# Nanobody changes at the surface of a short-chain dehydrogenase

The target was an NAD(P)-dependent dehydrogenase of the short-chain alcohol dehydrogenase family, from Pseudomonadota.

Target sequence, possibly a single domain of the protein: MTQRTFLVTGATKGIGLALTERLIGDGHRVVGLAREASDFPGELVRVDLADRDATNAVLQDLVRRHSFDGVVNNVALVRP

Starting nanobody (VHH), numbered sequentially along the chain: EVQLLESGGGLVQPGGSLRLSCAASGRTSSLSLMGWFRQAPGKGREFVATIFLRSGNAYYGDSVKGRFTISRDNSKNTAYLQMNSLRAEDTAVYYCAAAEPGVALREPNEDELYWGQGTQVTVSS

Predicted starting complex, target first:
């Protein structure tokens, strides 16, 4: 089985966490993005996605370190 | 550092059952996954099963689904593999493995995994 690597936003709770466990259980790697530290089974990178400069810096670093096969956006940004 | 010690292997007839145990010691609080691989003579290691220690959710290789069940007892830092309906092709050395967060337990040669020494399971008439 070919191991794939996924980037999951909103990864530490709800559907994002369930998806992460399923992907890892199938033998894939998951990098998760979340604002808060948590007990997460994949690689966790803390970032506030509303902070555009921080998010860009994190994404540039992650793309250098990983060859992502998919992205799951599990976070909606809500503007007032 | 984490050390893993397997037990429960042996000789069994086709259709029989065995239960393997893997006791973890050392820095076990750093682990997110435990599981099993197996290696038949002349073949590479094959993924068998994994369990997430926090949630208890389990995942299986296709060749063992419906026959094997992985479980864990966190108070004993131990994972178990119940093997039912055993077949000759299940004959292998079974290795316990464990992973910290960020490491998938599907790739058998990962330097990121902790490994036990292996226990022999032989299914023969």
């Amino acid at each position: 089985m070919t191991q794939r690597t996924f980037l999951v936003t909103g990864a530490t709770k709800g559907i994002g966490l369930a998806l992460t466990e399923r992907l890892i259980g199938d033998g894939h790697r998951v990098v998760g993005l979340a604002r808060e530290a948590s007990d997460f089974p994949g690689e966790l990178v803390r970032v506030d996605l509303a902070d555009r400069d921080a998010t860009n810096a994190v994404l540039q670093d992650l793309v250098r370190r990983h060859s992502f096969d998919g992205v799951v956006n599990n976070v909606a940004l809500v503007r007032p | 550092e984490v050390q893993l010690l397997e037990s429960g292997g042996g000789l069994v007839q086709p259709g029989g059952s065995l239960r393997l145990s893997c006791a973890a010691s050392g820095r076990t609080s750093s682990l997110s996954l435990m599981g099993w691989f197996r290696q038949a003579p002349g073949k590479g290691r094959e993924f068998v099963a994994t369990i997430f220690l926090r949630s208890g959710n389990a995942y299986y290789g296709d060749s063992v689904k419906g026959r094997f069940t992985i479980s864990r007892d966190n108070s004993k830092n131990t994972a178990y593999l119940q093997m039912n309906s055993l077949r000759a092709e299940d004959t292998a050395v079974y290795y316990c493995a464990a992973a910290e967060p960020g490491v998938a337990l599907r790739e058998p040669n990962e330097d990121e995994l902790y490994w036990g020494q292996g226990t022999q399971v032989t299914v023969s008439s």

The structures and all effects on binding described here were computed, not measured, and reflect how a structure prediction model judged each interface.

## Binder positions 59, 106 and 107

The first variant, Y59L in the binder's CDR2, reduced predicted binding relative to the starting design. It exchanged an aromatic ring and its hydroxyl for a smaller, branched aliphatic group. Neither nanobody could be placed reliably on the target, so there were no contacts to explain the difference. The starting design remained the baseline.

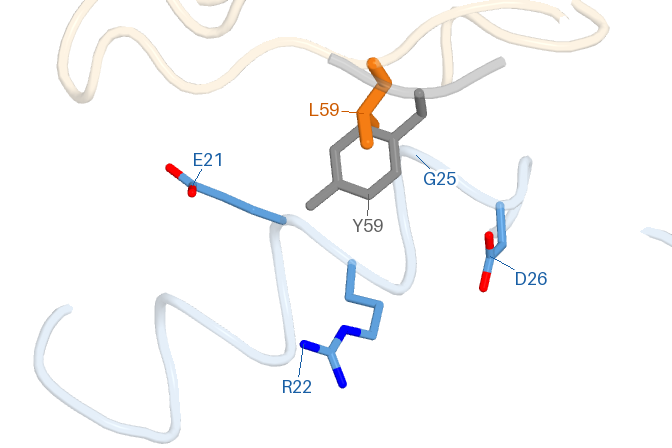
The Y59L change, with the old side chain in gray, the new one in orange, and target Glu21, Arg22, Gly25 and Asp26 in blue. Here and below, any dashes link polar atoms that lie close in one sampled model; the text goes by what most predictions agree on, which may be fewer bonds.

E107M, in CDR3, improved predicted binding and became the baseline. The complex now had a defined arrangement, in which binder Met107 lay against target Met1, Gln3 and Gly27 and made a backbone hydrogen bond to Gln3. A flexible, uncharged side chain probably suited this neutral patch better than a carboxylate, which is costly to take out of water.

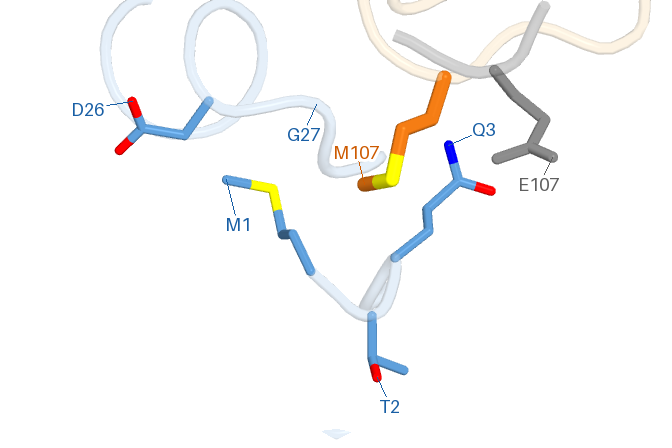
The E107M change beside target Met1, Thr2, Gln3, Asp26 and Gly27.

One residue earlier in the loop, R106A greatly reduced predicted binding. In the baseline, binder Arg106 rested against target Asp26 and Gly27, where a helix ends and a loop begins. With alanine, the nanobody had no dependable placement. The change removed both reach and positive charge, either of which could matter beside an aspartate.

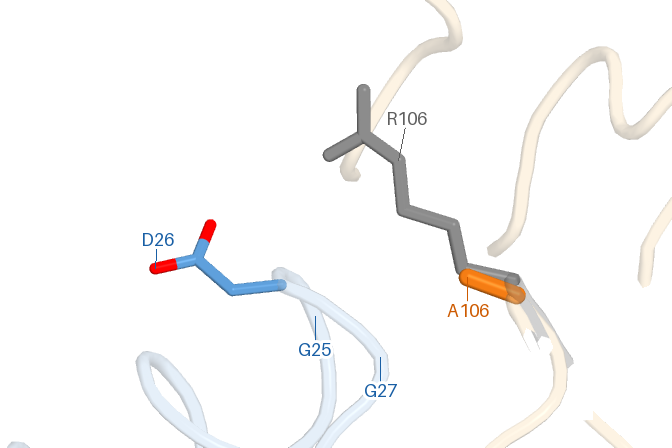
The R106A change with target Gly25, Asp26 and Gly27.

Predicted binding was also sharply reduced by R106N. Asparagine can donate and accept hydrogen bonds, but it is short and neutral, and the arrangement that had put the arginine against target Asp26 and Gly27 became uncertain. Polarity alone was apparently not enough, and the baseline kept Arg106.

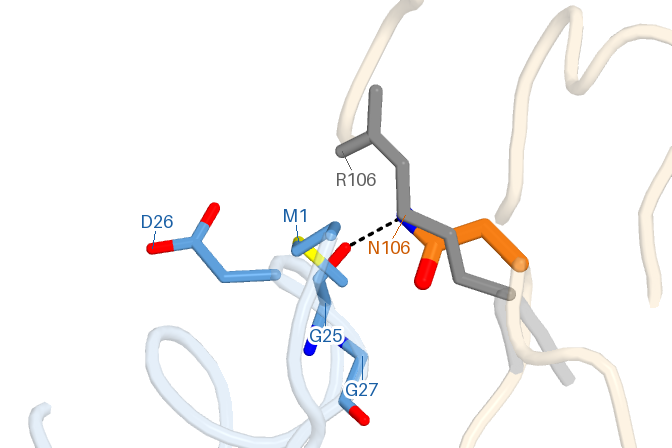
The R106N change with target Met1, Gly25, Asp26 and Gly27.

Back in CDR2, Y59F improved predicted binding and was carried forward with E107M. Tyrosine and phenylalanine both lay against Arg22 and Gly25 of the target helix, so the contacts did not explain the gain. A helical glycine leaves a shallow surface that a flat ring can cover. My reading is that the ring was useful there, which would fit the earlier leucine result, while the hydroxyl cost more than it contributed.

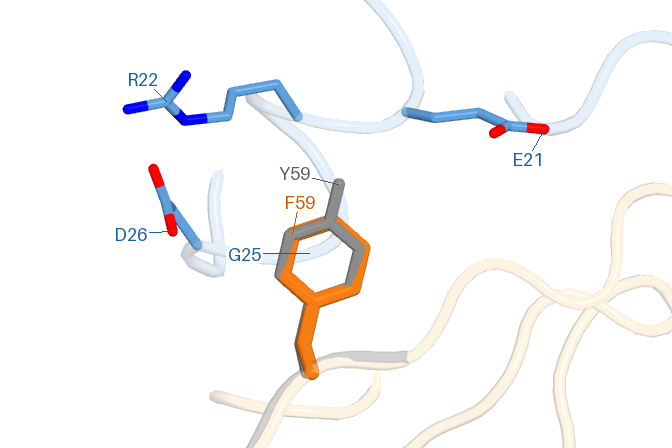
The Y59F change beside target Glu21, Arg22, Gly25 and Asp26.

## Around target Ile24, Pro41 and Arg29

With F52I, also in CDR2, predicted binding was essentially unchanged. Binder Phe52 had contacted target Glu21, Ile24 and Pro41, and isoleucine kept Glu21 and Pro41 but lost Ile24. Elsewhere, binder Ser32 met target Pro41, binder Leu33 settled against target Ile24, and binder Arg106 gained a hydrogen bond to the backbone of target Gly25, while binder Pro101 parted from target Pro41. These gains and losses seem to have cancelled, and Phe52 stayed.

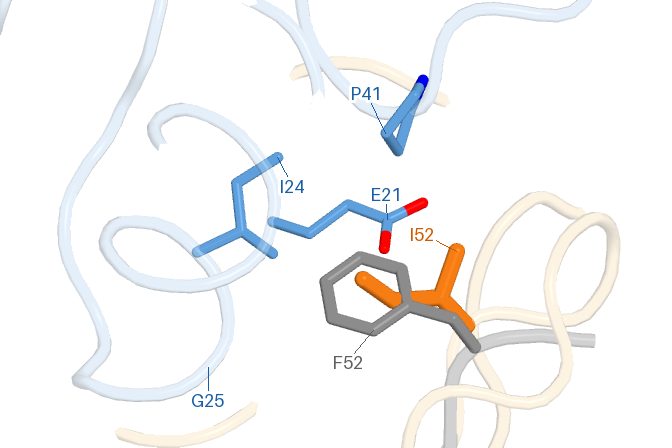
The F52I change with target Glu21, Ile24, Gly25 and Pro41.

E112D, in CDR3, likewise left predicted binding about the same. Binder Glu112 had formed a salt bridge with Arg29 on a target strand, whereas aspartate, one methylene shorter, made no lasting contact with the target. That bridge therefore seemed to contribute little in this baseline, as is often true of ion pairs exposed to water. The glutamate was retained.

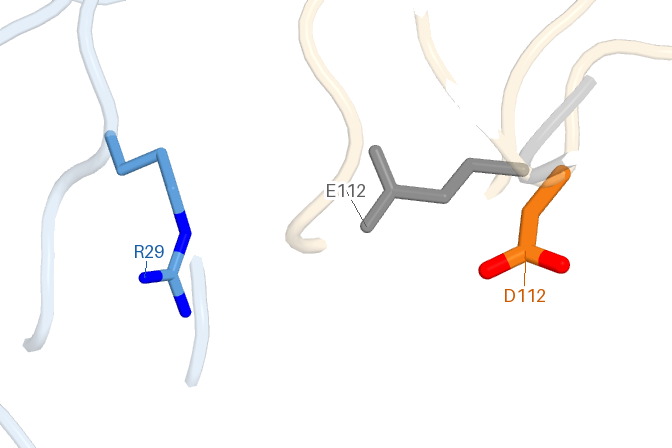
The E112D change with target Arg29.

The next variant, F52L, strongly reduced predicted binding and was not kept. In place of the ring's contacts with target Glu21, Ile24 and Pro41, there was no trustworthy model of the complex. Leucine and the tolerated isoleucine have the same volume and similar hydrophobicity but branch at different carbons, so this site probably discriminated by shape.

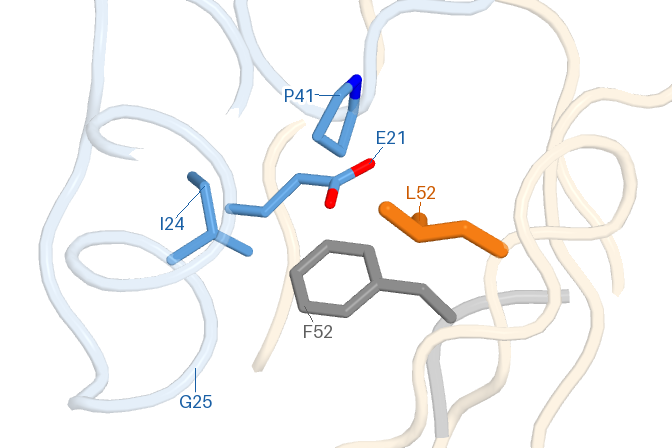
The F52L change beside target Glu21, Ile24, Gly25 and Pro41.

In CDR1, L33W reduced predicted binding by a wide margin. Binder Leu33 had only grazed target Ile24, and with tryptophan the nanobody's position became uncertain. A light contact need not mean that there is room to fill, and the large indole may have crowded the target or the binder's own loops. Leucine remained in the baseline.

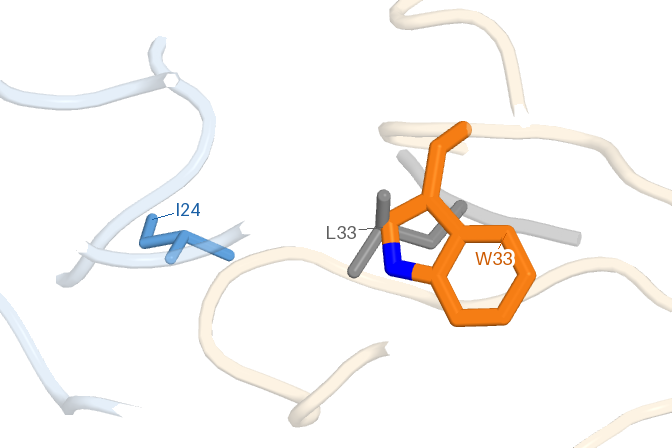
The L33W change with target Ile24.

## CDR3 at the target's N-terminus and helix end

M107H made no appreciable difference to predicted binding. In the current baseline, binder Met107 lay against target Gln3 and Gly27 and had its backbone hydrogen bond to Gln3. Histidine only brushed those residues, and both that hydrogen bond and the salt bridge from binder Glu112 to target Arg29 disappeared. The contacts do not explain why this cost so little, but perhaps the earlier gain at 107 owed much to removing the glutamate. Met107 was kept.

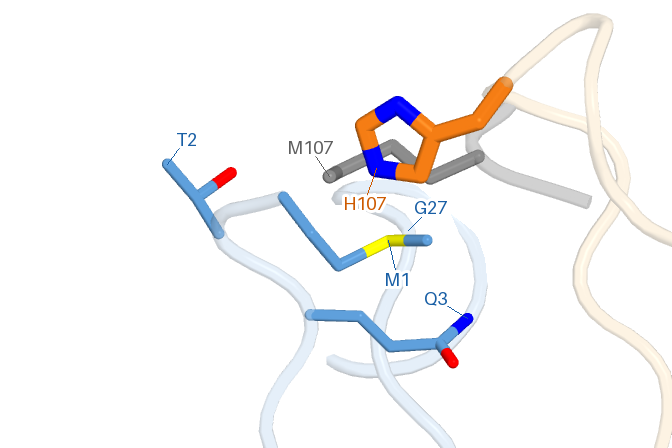
The M107H change with target Met1, Thr2, Gln3 and Gly27.

Predicted binding was effectively unchanged by R106K, so the arginine stayed. Lysine rested against target Asp26 just as arginine did. Set beside alanine and asparagine, this suggested a need for a long, positively charged side chain. Such a group would complement both the aspartate and the partial negative charge at a helix's C-terminal end, although neither residue formed a salt bridge in the models.

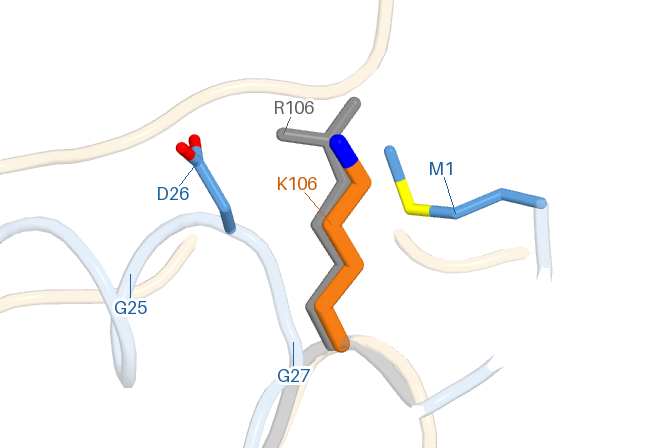
The R106K change beside target Met1, Gly25, Asp26 and Gly27.

R106G brought a large reduction in predicted binding and was set aside. Glycine removed the side chain that had met target Asp26, and no well-defined complex remained. Extra flexibility in CDR3 may have contributed, but the loss of length and charge would account for glycine, alanine and asparagine together.

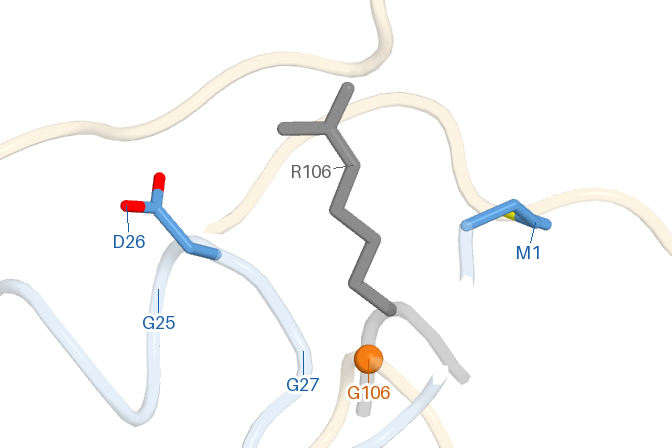
The R106G change with target Met1, Gly25, Asp26 and Gly27.

## CDR2 along the target helix

For F59E, predicted binding was greatly reduced. Binder Phe59 had covered target Arg22 and Gly25, whereas the glutamate variant could not be positioned with any certainty. A carboxylate might in principle pair with Arg22, but the same helix carries Glu21 and Asp26. Losing the ring and adding negative charge near those acids were probably both unfavorable, and Phe59 stayed.

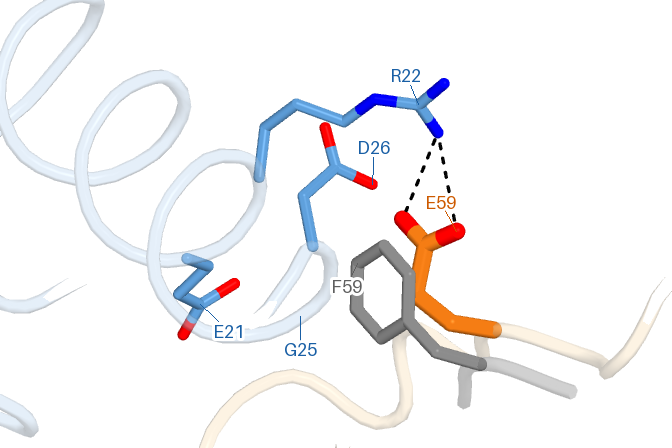
The F59E change with target Glu21, Arg22, Gly25 and Asp26.

F52K, too, sharply reduced predicted binding. The phenylalanine had spanned target Glu21, Ile24 and Pro41, and with lysine the model found no reliable arrangement. Any attraction to Glu21 was presumably outweighed by placing a flexible, charged chain against the nonpolar Ile24 and Pro41. The baseline kept Phe52.

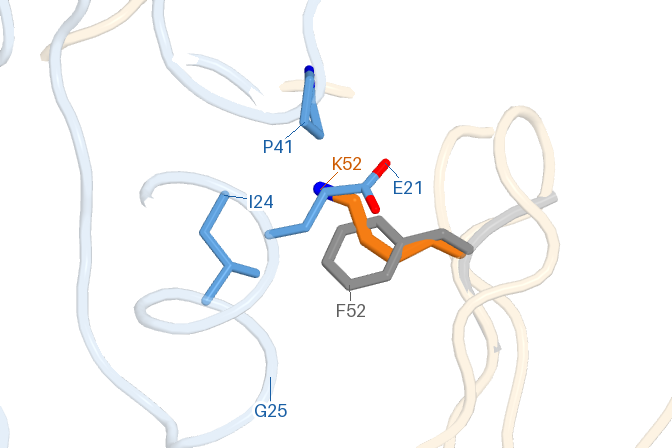
The F52K variant superimposed on the baseline's pose, with target Glu21, Ile24, Gly25 and Pro41.

## CDR3 across target Pro41, Arg29 and Asp26

G102E greatly reduced predicted binding and was not adopted. Binder Gly102 had used its main chain to hydrogen bond with target Arg29 and with the backbone of target Pro41, and the glutamate variant had no settled placement. Such a close backbone approach may leave no space for a side chain, though repulsion from target Glu43 was also possible for this variant.

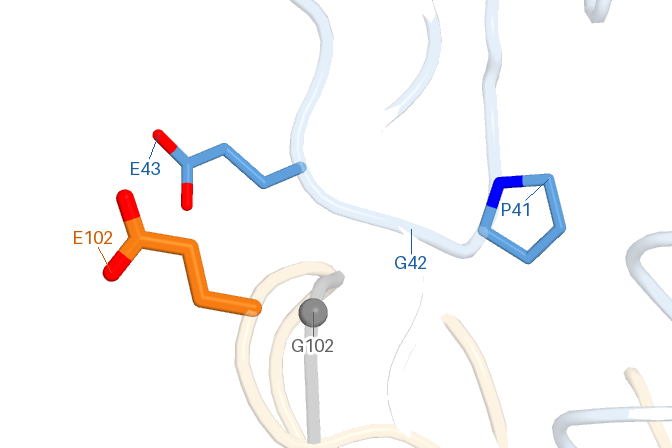
The G102E variant overlaid on the baseline's pose, with target Pro41, Gly42 and Glu43.

At the same position, G102V also produced a large reduction in predicted binding. Again the arrangement supporting the hydrogen bonds to target Arg29 and Pro41 could not be modelled reliably. Since valine is neutral, charge could not explain both results. More likely the loop depended on glycine's small size or on backbone angles that other residues adopt poorly, and Gly102 remained.

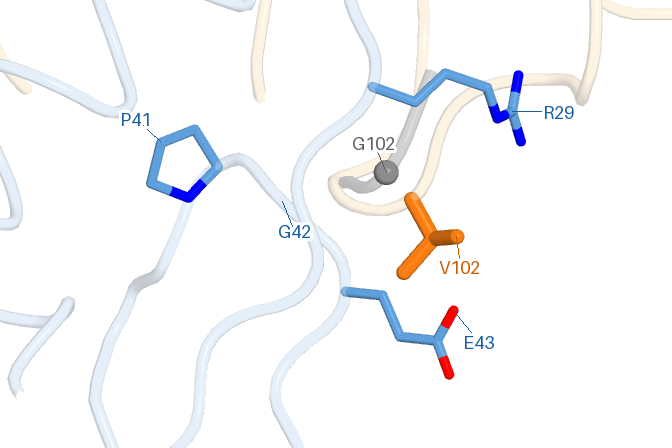
The G102V variant overlaid on the baseline's pose, with target Arg29, Pro41, Gly42 and Glu43.

Further along the loop, N109K greatly improved predicted binding and joined the baseline. Binder Asn109 had made no persistent contact, whereas lysine lay alongside target Arg29. This brought two positive charges close together, which would ordinarily be unfavorable. The lysine's methylenes may have supplied useful contact while binder Glu112, salt-bridged to the same arginine, offset the repulsion. Even so, the contacts do not fully explain the size of the gain.

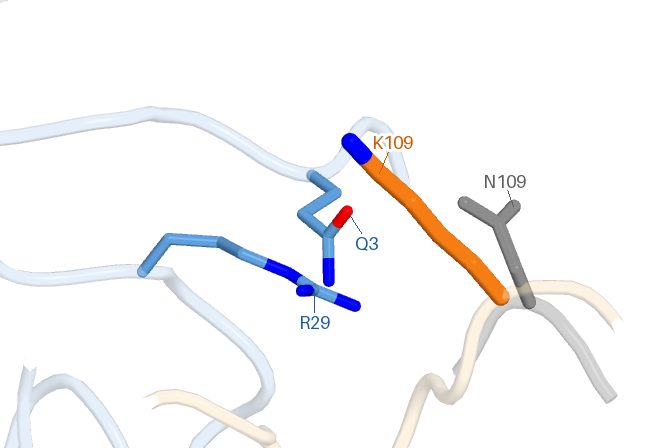
The N109K change with target Gln3 and Arg29.

Made on that baseline, R106Y strongly reduced predicted binding and was not kept. Binder Arg106 had still rested against target Asp26, and with tyrosine the complex was again poorly defined. A large neutral side chain thus served no better than the small ones, supporting the inference that positive charge on a long, flexible chain mattered here.

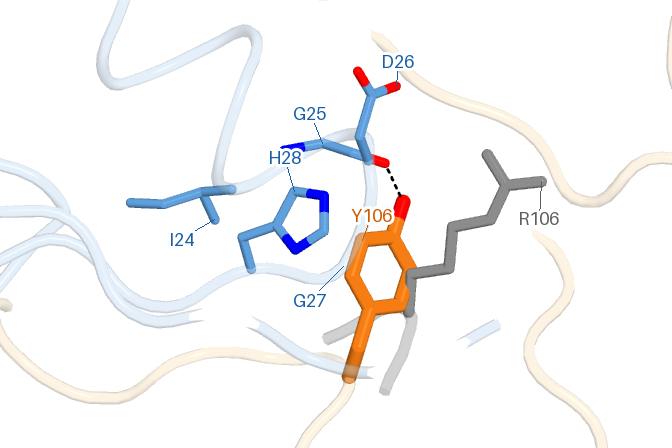
The R106Y change with target Ile24, Gly25, Asp26, Gly27 and His28.

## The interface as a whole

The best design was Y59F/E107M/N109K. Its predicted binding was greatly improved over the start, and its interface was modelled with moderate confidence.

Final sequence: EVQLLESGGGLVQPGGSLRLSCAASGRTSSLSLMGWFRQAPGKGREFVATIFLRSGNAFYGDSVKGRFTISRDNSKNTAYLQMNSLRAEDTAVYYCAAAEPGVALRMPKEDELYWGQGTQVTVSS

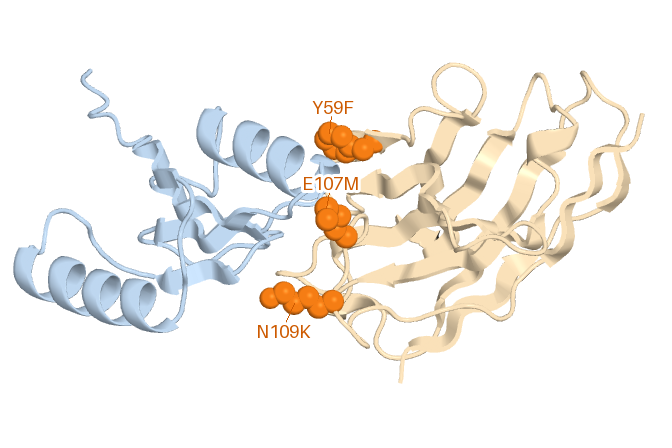
The whole final complex, with the target in pale blue, the binder in pale orange and the side chains of Y59F/E107M/N109K as orange spheres.

Along the target helix, the predictions favored nonpolar side chains of particular shapes in CDR2. Phenylalanine was the best residue tried at binder position 59, where it ended up covering target Glu21, Arg22 and Gly25. Position 52, facing target Glu21, Ile24 and Pro41, accepted phenylalanine or isoleucine. Around these, binder Ser55 and Asn57 hydrogen bonded to target Glu21, and binder Arg54 formed a salt bridge with target Asp39, though none of those three binder residues was varied.

In CDR3, the predictions favored glycine at 102 against the backbone of target Pro41, arginine or lysine at 106 beside target Asp26, and lysine at 109 alongside target Arg29. At 107, near the target's N-terminus, methionine was preferred to glutamate, and histidine did about as well as methionine. Position 112 tolerated either acid, although that comparison preceded Lys109. Binder Pro101 and Ala104 added untested contacts with target Pro41 and Gly27, respectively.

The predictions argued against leucine or glutamate at binder position 59, leucine or lysine at 52, tryptophan at 33, either side chain tried at 102, and every neutral replacement tried at 106.